Designing a minibinder against a Cytophagales DNA topoisomerase IV

The site on DNA topoisomerase IV from Cytophagales posed a mixed chemical problem. Its strands and flanking loops presented aliphatic and aromatic side chains among acidic residues and backbone polar groups, so a binder had to cover greasy surface without leaving polar atoms buried and unpaired. All structures and binding effects here were computed and would need confirming by experiment.

The target sequence, possibly a single domain: MLYLLSLILIGYTSFSTNTCQSIKSGTFKTVSHIEGAAPITTIIERVGDIQYERSEQLGAAYKFKVEWINDCTYTLTWLETIKDENNFGYPEEMVLTIEVLEVNADYYIQSASSNLFDDKIEGRVEIIK

The starting 74-residue minibinder: NNKKKVAFQVGDKIVVIKDADLFKFFLSILMKPSLDTDEALDLLERFKKKYPDKVAIFPVEEAEEKLEEIAKEE

Predicted starting complex, target first:
Amino acid sequence: MLYLLSLILIGYTSFSTNTCQSIKSGTFKTVSHIEGAAPITTIIERVGDIQYERSEQLGAAYKFKVEWINDCTYTLTWLETIKDENNFGYPEEMVLTIEVLEVNADYYIQSASSNLFDDKIEGRVEIIK
Amino acid sequence: NNKKKVAFQVGDKIVVIKDADLFKFFLSILMKPSLDTDEALDLLERFKKKYPDKVAIFPVEEAEEKLEEIAKEE
């Protein structure tokens, strides 16, 4: 009986701890529809203070520095362009601020803003297990 | 040279971004969240409102005429 209550409390504390903590590392996916029937898929890999992003449709891959400024907000700063087959480039002086607004088992909602533009863009990011 | 123009289709609209830095910003944002067609168009309409000389948006049915006019702006 006491052993069962301890398991419940451990499970509860793990579940009730910072949900933004669960996405500080992992693999994520976004799908955006900007070219008719050919959606743009981005795979995001966040590990420690590094984030990789790649899209086959764009022929692009980038490496970023991740800095968490509070439990649910982090910045992305460009570190390296790994692939840029279409010579799009990247705005190297841009710093994105990502605020995580909601986390659940399958996706999280974020708000992105930058030092270059005043707008905030909200959107969904899929969590890949 | 910031005069590079990029044209692409989103839904039933053609979008032309006439500024290379704005296009790079659009791509960087597009990769972060998932956007459907309506959300992507809403974002691009906001860019057009803020930077009217850098963004053109028109129906795909007008593409031949409008793209020719934009190409002549050089």

Each variant was made from the parent, meaning the best design up to that point. Changes always refer to the binder.

The first variant was Lys24Glu/Lys32Thr, both in the first helix. Lys24 had rested on the target's Gly89, Tyr90 and Pro91, while Lys32 lay against target Leu76 and Leu96 and formed a salt bridge with Glu53. The result was a predicted loss. No binding mode could be assigned with confidence, perhaps because threonine offered neither the reach nor the charge to pair with Glu53.

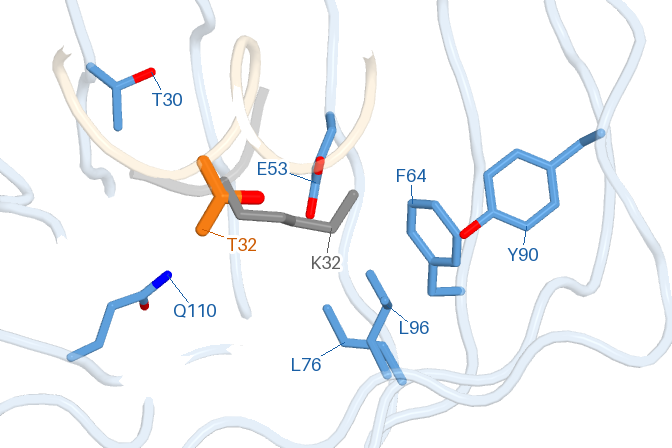
Lys32Thr near target Glu53, Leu76 and Leu96, with the old side chain gray, the new one orange and target residues blue. The close-ups each come from a single predicted structure, whose polar contacts are dashed; the text goes by what most predictions agree on, which may be fewer bonds.

In Phe25Trp/Ile29Tyr/Thr37Lys, Phe25 had contacted target Met94, Ser114 and Phe117, Ile29 had met Ile121, and Thr37 in the second helix had grazed His33. This gave a large predicted gain and became the parent. Trp25 lay against target Pro91, Met94 and Leu116, while Tyr29 reached Leu96 and hydrogen-bonded to Ser114 and the Phe117 backbone. Lys37 stayed peripheral. The larger aromatics probably covered the surface better, though no single change could be credited.

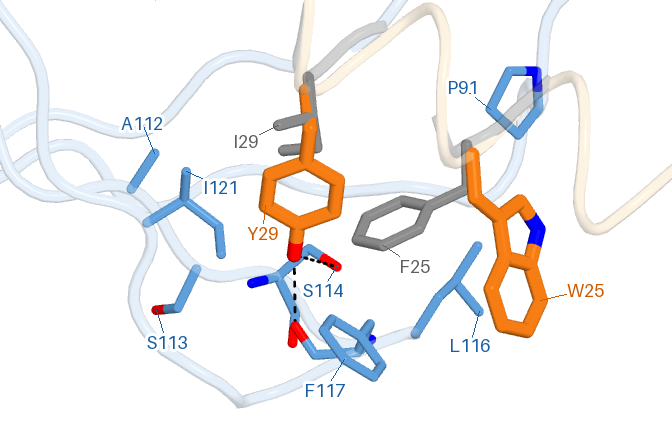
Ile29Tyr and Phe25Trp beside target Pro91, Ser114, Phe117 and Ile121.

Lys24Arg/Ser28Gln changed the lysine on the target's Gly89 to Pro91 loop and a serine, one helical turn along, that touched target Tyr90. The pair was predicted to be damaging. The binder sat differently, with Arg24 bridging to target Glu53 and Gln28 against Leu96 and Ile121, suggesting that together they favored a poorer arrangement.

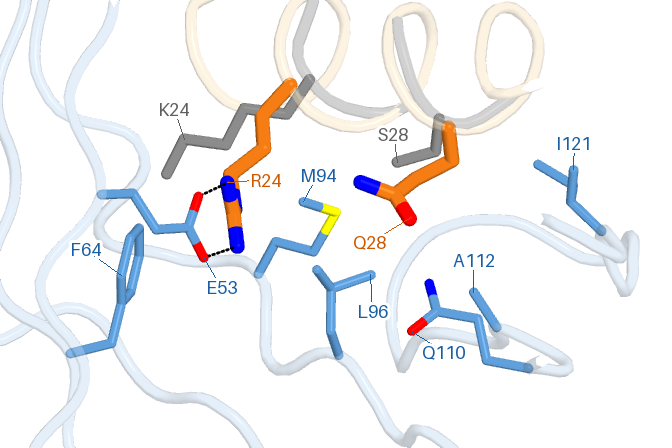
Lys24Arg and Ser28Gln near target Glu53, Leu96 and Ile121, with the old binder laid onto the new pose.

Val10Ala/Lys24Arg combined the same arginine with a trimmed first-strand valine that had only brushed target Ile34. It was predicted to be tolerated, with no clear difference, so the parent stayed. Arg24 kept the loop contacts and hydrogen-bonded to the target's Phe88 backbone, an addition possibly offset by contacts lost elsewhere.

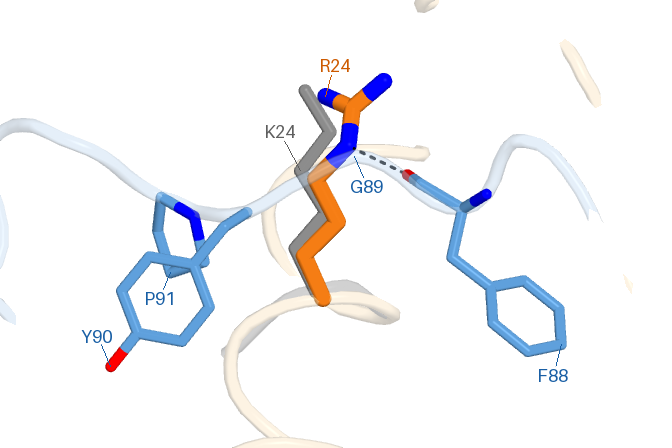
Lys24Arg against target Phe88, Gly89, Tyr90 and Pro91.

Lys32Leu/Phe47Met replaced the partner of target Glu53 and a second-helix ring that rested on target Phe117. A large predicted loss followed, with no reliable placement of the binder. Leucine might have suited the nearby target leucines, but could not compensate the glutamate's charge.

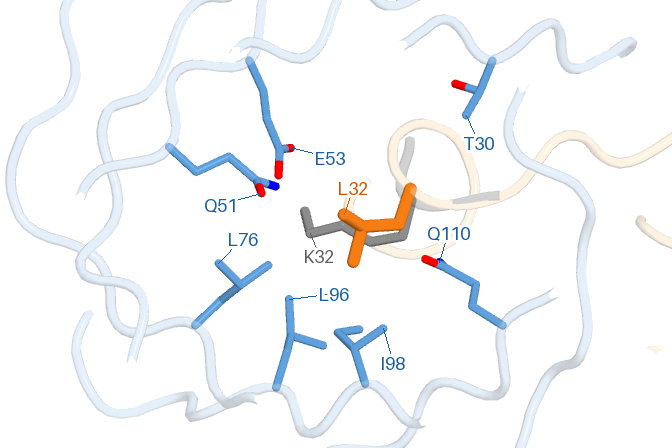
Lys32Leu among target Glu53, Leu76, Leu96 and Ile98.

Lys24Ile/Phe47Tyr altered the contacts with the target's Gly89 to Pro91 loop and with Phe117, and was predicted to be very damaging. The binder shifted, Ile24 lost target Gly89, and Tyr47 hydrogen-bonded to Asp119. Binder Trp25 left Pro91 and Met94, so poorer packing along the helix may have contributed.

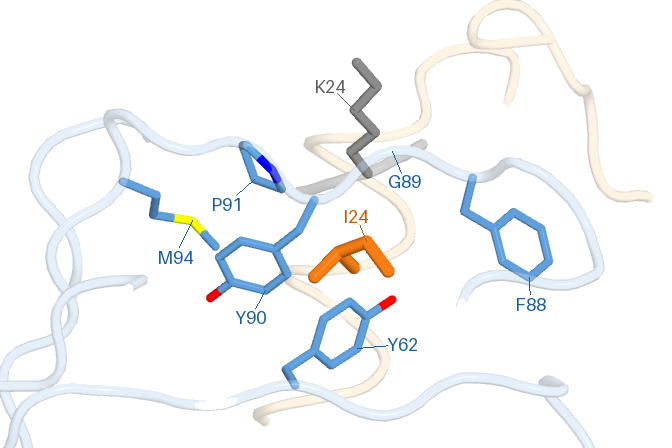
Lys24Ile near target Gly89, Tyr90, Pro91 and Met94.

Next came Leu35Phe/Phe47Met. The backbone of Leu35, in the loop after the first helix, had hydrogen-bonded to target Ser32 and His33, and Phe47 had touched Phe117. The predicted loss was large. With the complex too uncertain to interpret, the contacts could not say which change was responsible.

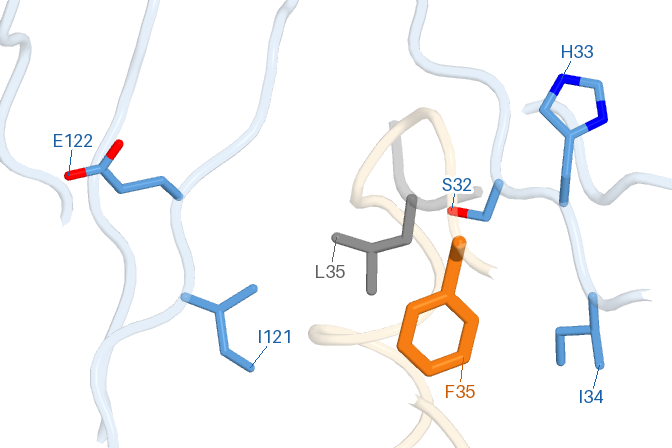
Leu35Phe beside target Ser32, His33 and Ile34.

Pro33Leu/Ser34Thr fell in the same binder loop. Pro33 had touched target Gly123 and bonded through its backbone to Ser32, while Ser34 lay on Thr30 and hydrogen-bonded to the Val31 and Arg124 backbones. This was predicted to be advantageous and became the parent. Those hydrogen bonds survived, Leu33 added target Gln110, Ile121 and Glu122, and Thr34 settled against Val31 and Arg124. The likely benefit was extra packing around preserved polar contacts.

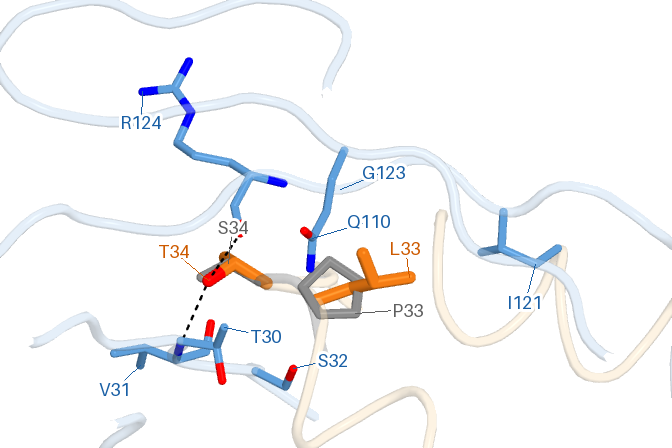
Pro33Leu and Ser34Thr with target Val31, Gln110, Ile121 and Arg124.

Lys32Asp/Asp36Asn reversed the charge facing target Glu53 and neutralized a loop residue that skimmed His33. It brought a large predicted loss. Asp32 kept a backbone hydrogen bond to target Gln110 but placed its carboxylate near Glu53, making repulsion the probable cause. Asn36 found no consistent partner.

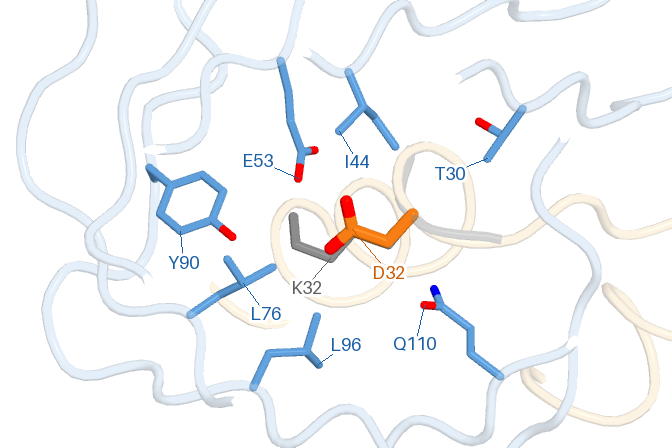
Lys32Asp near target Glu53, Leu76, Leu96 and Gln110.

In Phe23Trp/Lys24Gln/Phe47Leu, the old residues had touched target Phe88, the Gly89 to Pro91 loop and Phe117, respectively. The combination was predicted to be strongly damaging. Yet all three positions kept their partners, and Gln24 added a hydrogen bond to the Phe88 backbone. These local contacts did not explain the result.

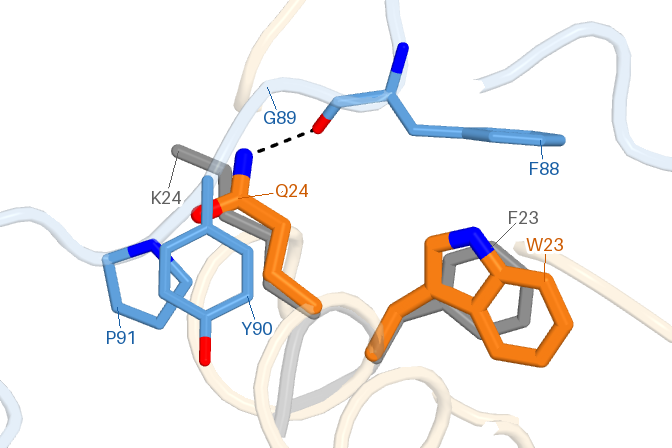
Lys24Gln and Phe23Trp along target Phe88, Gly89, Tyr90 and Pro91.

Met31Gly/Tyr51Val removed a first-helix side chain nestled among target Thr42, Glu53, Arg54, Leu58 and Tyr62, and shortened a loop tyrosine that scarcely reached Leu116 and Phe117. The outcome was a large predicted loss, and no dependable complex emerged. Glycine probably left the methionine's pocket empty and may also have loosened the helix.

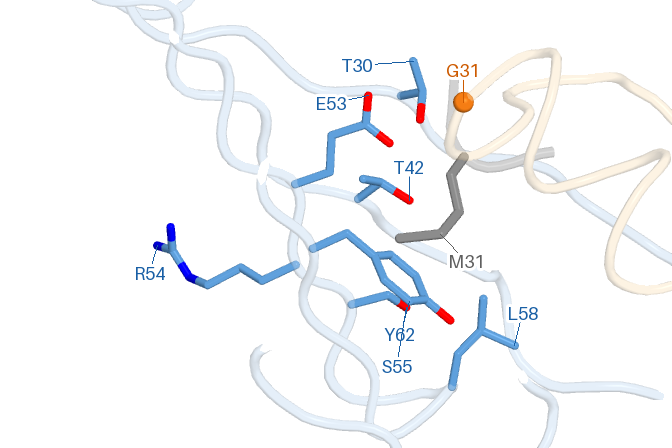
Met31Gly near target Thr42, Leu58 and Tyr62, with the variant laid onto the earlier design's pose.

Ser28Asn/Lys32Arg changed a serine hydrogen-bonded to target Tyr90 and the lysine lying among Glu53, Phe64, Leu76 and Leu96. It was predicted to be very damaging. Arg32 retained the salt bridge, and both new residues bonded to Tyr90, but the Phe64 contact went, as did binder Tyr29's contact with Leu96. Shape may therefore have mattered alongside charge, with the broad guanidinium fitting less well.

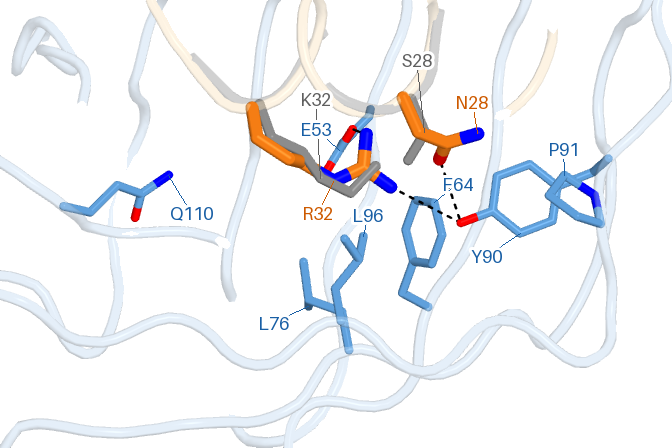
Lys32Arg and Ser28Asn among target Glu53, Phe64, Tyr90 and Leu96.

Leu30Val/Met31Lys/Thr34Phe spanned the end of the first helix. Leu30 had contacted target Ser32 and Ile34, Met31 had filled its pocket, and Thr34 had bonded to Val31 and Arg124. The predicted loss was again large, and the binder's position was unresolved. A branched residue in the helix, a charge in the pocket and a missing hydroxyl were all plausible causes.

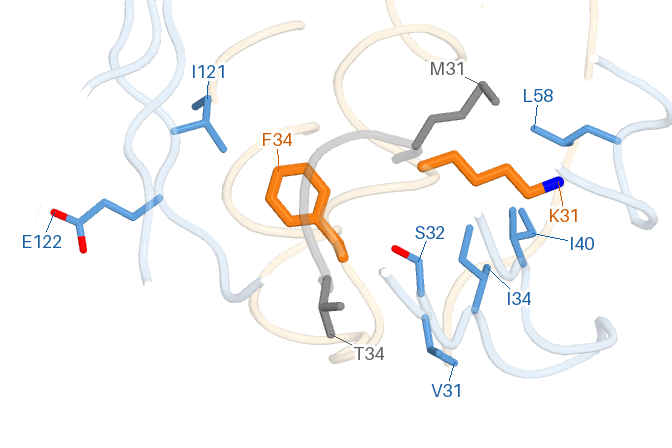
Met31Lys and Thr34Phe near target Val31, Ser32 and Leu58, with the variant laid onto the earlier design's pose.

In Gln9Leu/Leu33Ile/Lys37Leu, Gln9 had grazed target Ile34 and Glu35, Leu33 had covered Gln110 and Ile121 to Gly123, and Lys37 had shared a backbone hydrogen bond with His33. These changes were predicted to be highly damaging. Leu9 remained marginal, Leu37 touched His33 without that bond, and Ile33 lost Ile121 and Glu122. Branching closer to the backbone may have suited this strand less well.

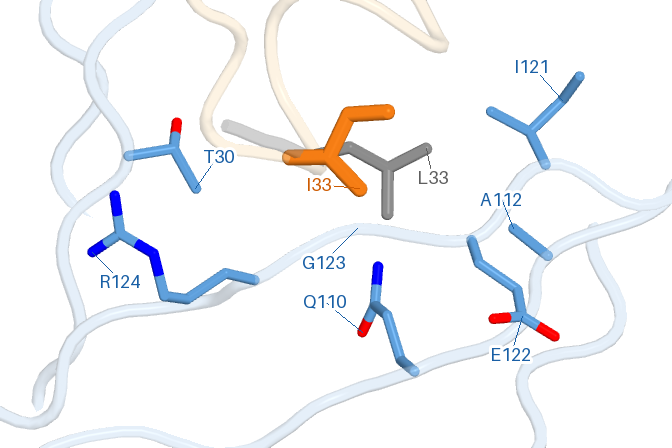
Leu33Ile beside target Gln110, Ile121, Glu122 and Gly123.

Gln9Tyr/Phe26Trp/Ser28Ile changed the same marginal glutamine, a ring on target Ile34 and the serine bonded to Tyr90. A large predicted loss resulted. Tyr9 and Trp26 kept similar contacts, while Ile28 traded the hydrogen bond for packing against target Tyr90, Pro91 and Met94. Binder Lys24, Met31 and Lys32 each lost contact with a neighbor on the target, so the added bulk may have disturbed the helix's seating.

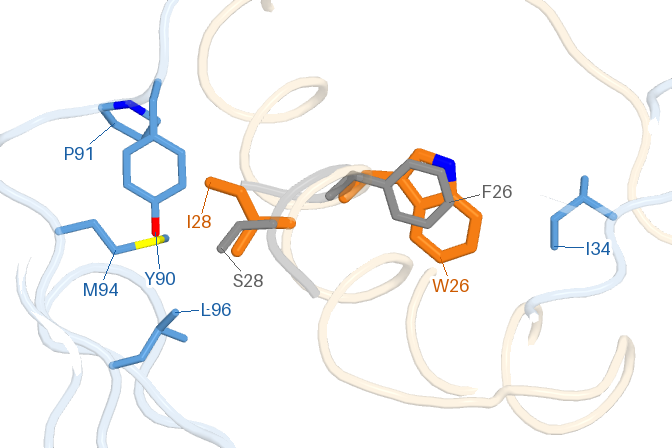
Ser28Ile and Phe26Trp with target Ile34, Tyr90, Pro91 and Met94.

Lys24Gln/Trp25Lys/Arg46His replaced the lysine beside target Tyr90, the tryptophan on Pro91, Met94, Leu116 and Phe117, and an arginine that touched Ile121 and paired with Asp119. It was predicted to be severely damaging. Gln24 held the loop and His46 hydrogen-bonded to Asp119, but Lys25 retained only Leu116. Losing aromatic cover on a hydrophobic patch was a likely cost, as was losing the salt bridge.

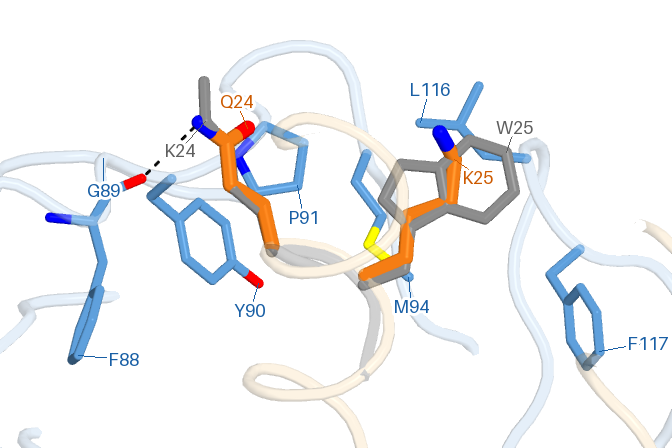
Lys24Gln and Trp25Lys near target Tyr90, Met94, Leu116 and Phe117.

Leu35Ala/Leu43Val shortened the loop residue bonded to target Ser32 and His33 and a second-helix leucine on Ile121. This produced a predicted loss. Both positions kept their contacts, so any cause was probably indirect: binder Trp25 moved off target Pro91 and Leu116, and binder Phe26 left Ile34.

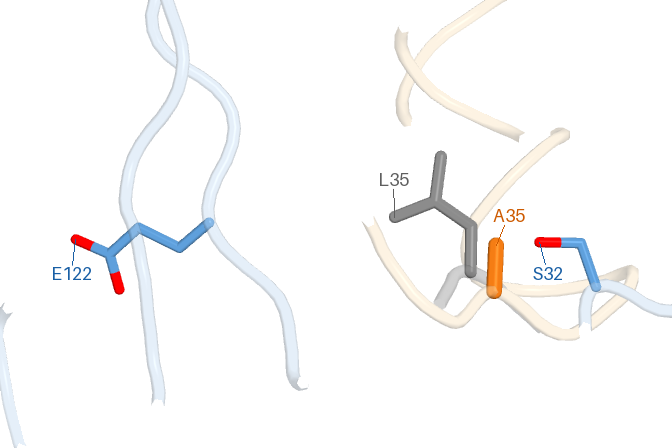
Leu35Ala beside target Ser32 and Glu122.

Lys24Tyr/Leu33Ile changed the residues on the target's Gly89 to Pro91 loop and Ile121 to Gly123 strand. The predicted loss was large. Tyr24 kept the loop contacts and added target Phe88, whereas Ile33 again lost Ile121 and Glu122. That repetition pointed to a preference for leucine, although Leu33Ile was never tested alone.

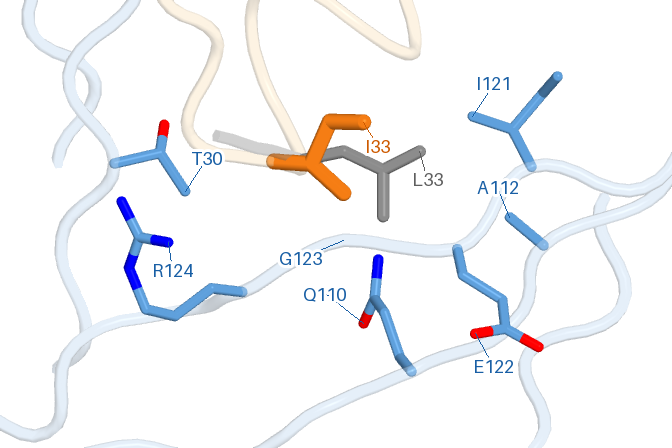
Leu33Ile against target Gln110, Ile121, Glu122 and Gly123.

Ser28Gln/Tyr29Ile lengthened the serine bonded to target Tyr90 and restored isoleucine where tyrosine had touched Leu96, Ala112, Phe117 and Ile121. It gave a predicted gain and was kept. Gln28 lay against Tyr90 and Ile29 against Ile121. Binder Trp25 left target Pro91 and Leu116, now contacting Leu96, Ala112 and Ile121 and hydrogen-bonding to Asp119, while binder Gly11 gained a backbone bond to Glu35. The smaller Ile29 apparently let the tryptophan take over surface that the tyrosine had covered.

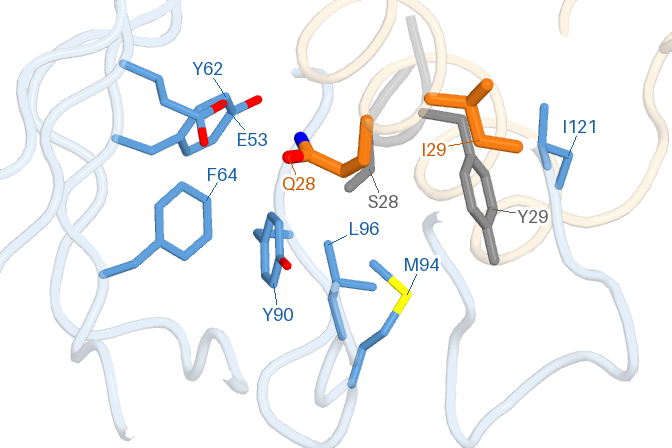
Ser28Gln and Tyr29Ile near target Tyr90, Met94, Leu96 and Ile121.

That variant was the best overall. It carried Phe25Trp/Ser28Gln/Pro33Leu/Ser34Thr/Thr37Lys and showed a large predicted gain over the start, with a confidently modelled interface.

Its sequence: NNKKKVAFQVGDKIVVIKDADLFKWFLQILMKLTLDKDEALDLLERFKKKYPDKVAIFPVEEAEEKLEEIAKEE

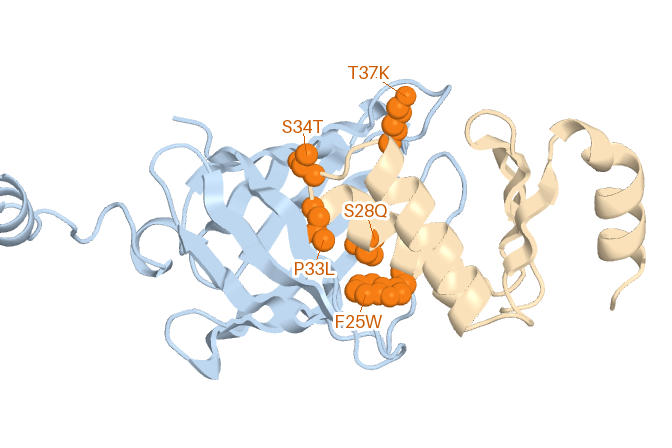
The whole final complex, with the target pale blue, the binder pale orange and side chains that differ from the start as orange spheres.

The predictions favored an interface carried by the binder's first helix and the following loop, although changes always came in groups and individual preferences remained inferences. The helix did best with tryptophan at 25 on the target's Met94, Leu96 and Phe117 patch, methionine at 31 beside Leu58 and Tyr62, and lysine at 32, whose slender chain lay against hydrophobic residues while pairing with Glu53. Position 24 suited lysine, with arginine tolerated in one setting, and glutamine at 28 was favored when accompanied by isoleucine at 29. The loop did best with leucine at 33 for packing, threonine at 34 for its hydroxyl, and intact backbone hydrogen bonds to the target's Ser32, His33 and Arg124.

The same predictions argued against replacing binder Lys32, even with arginine, emptying the Met31 pocket, putting lysine at 25 or 31, or using isoleucine at 33. Every variant that replaced binder Leu35 or Phe47 also fared worse. An added hydrogen bond was no assurance of a predicted gain, and a large side chain appeared most useful when its neighbors left it room.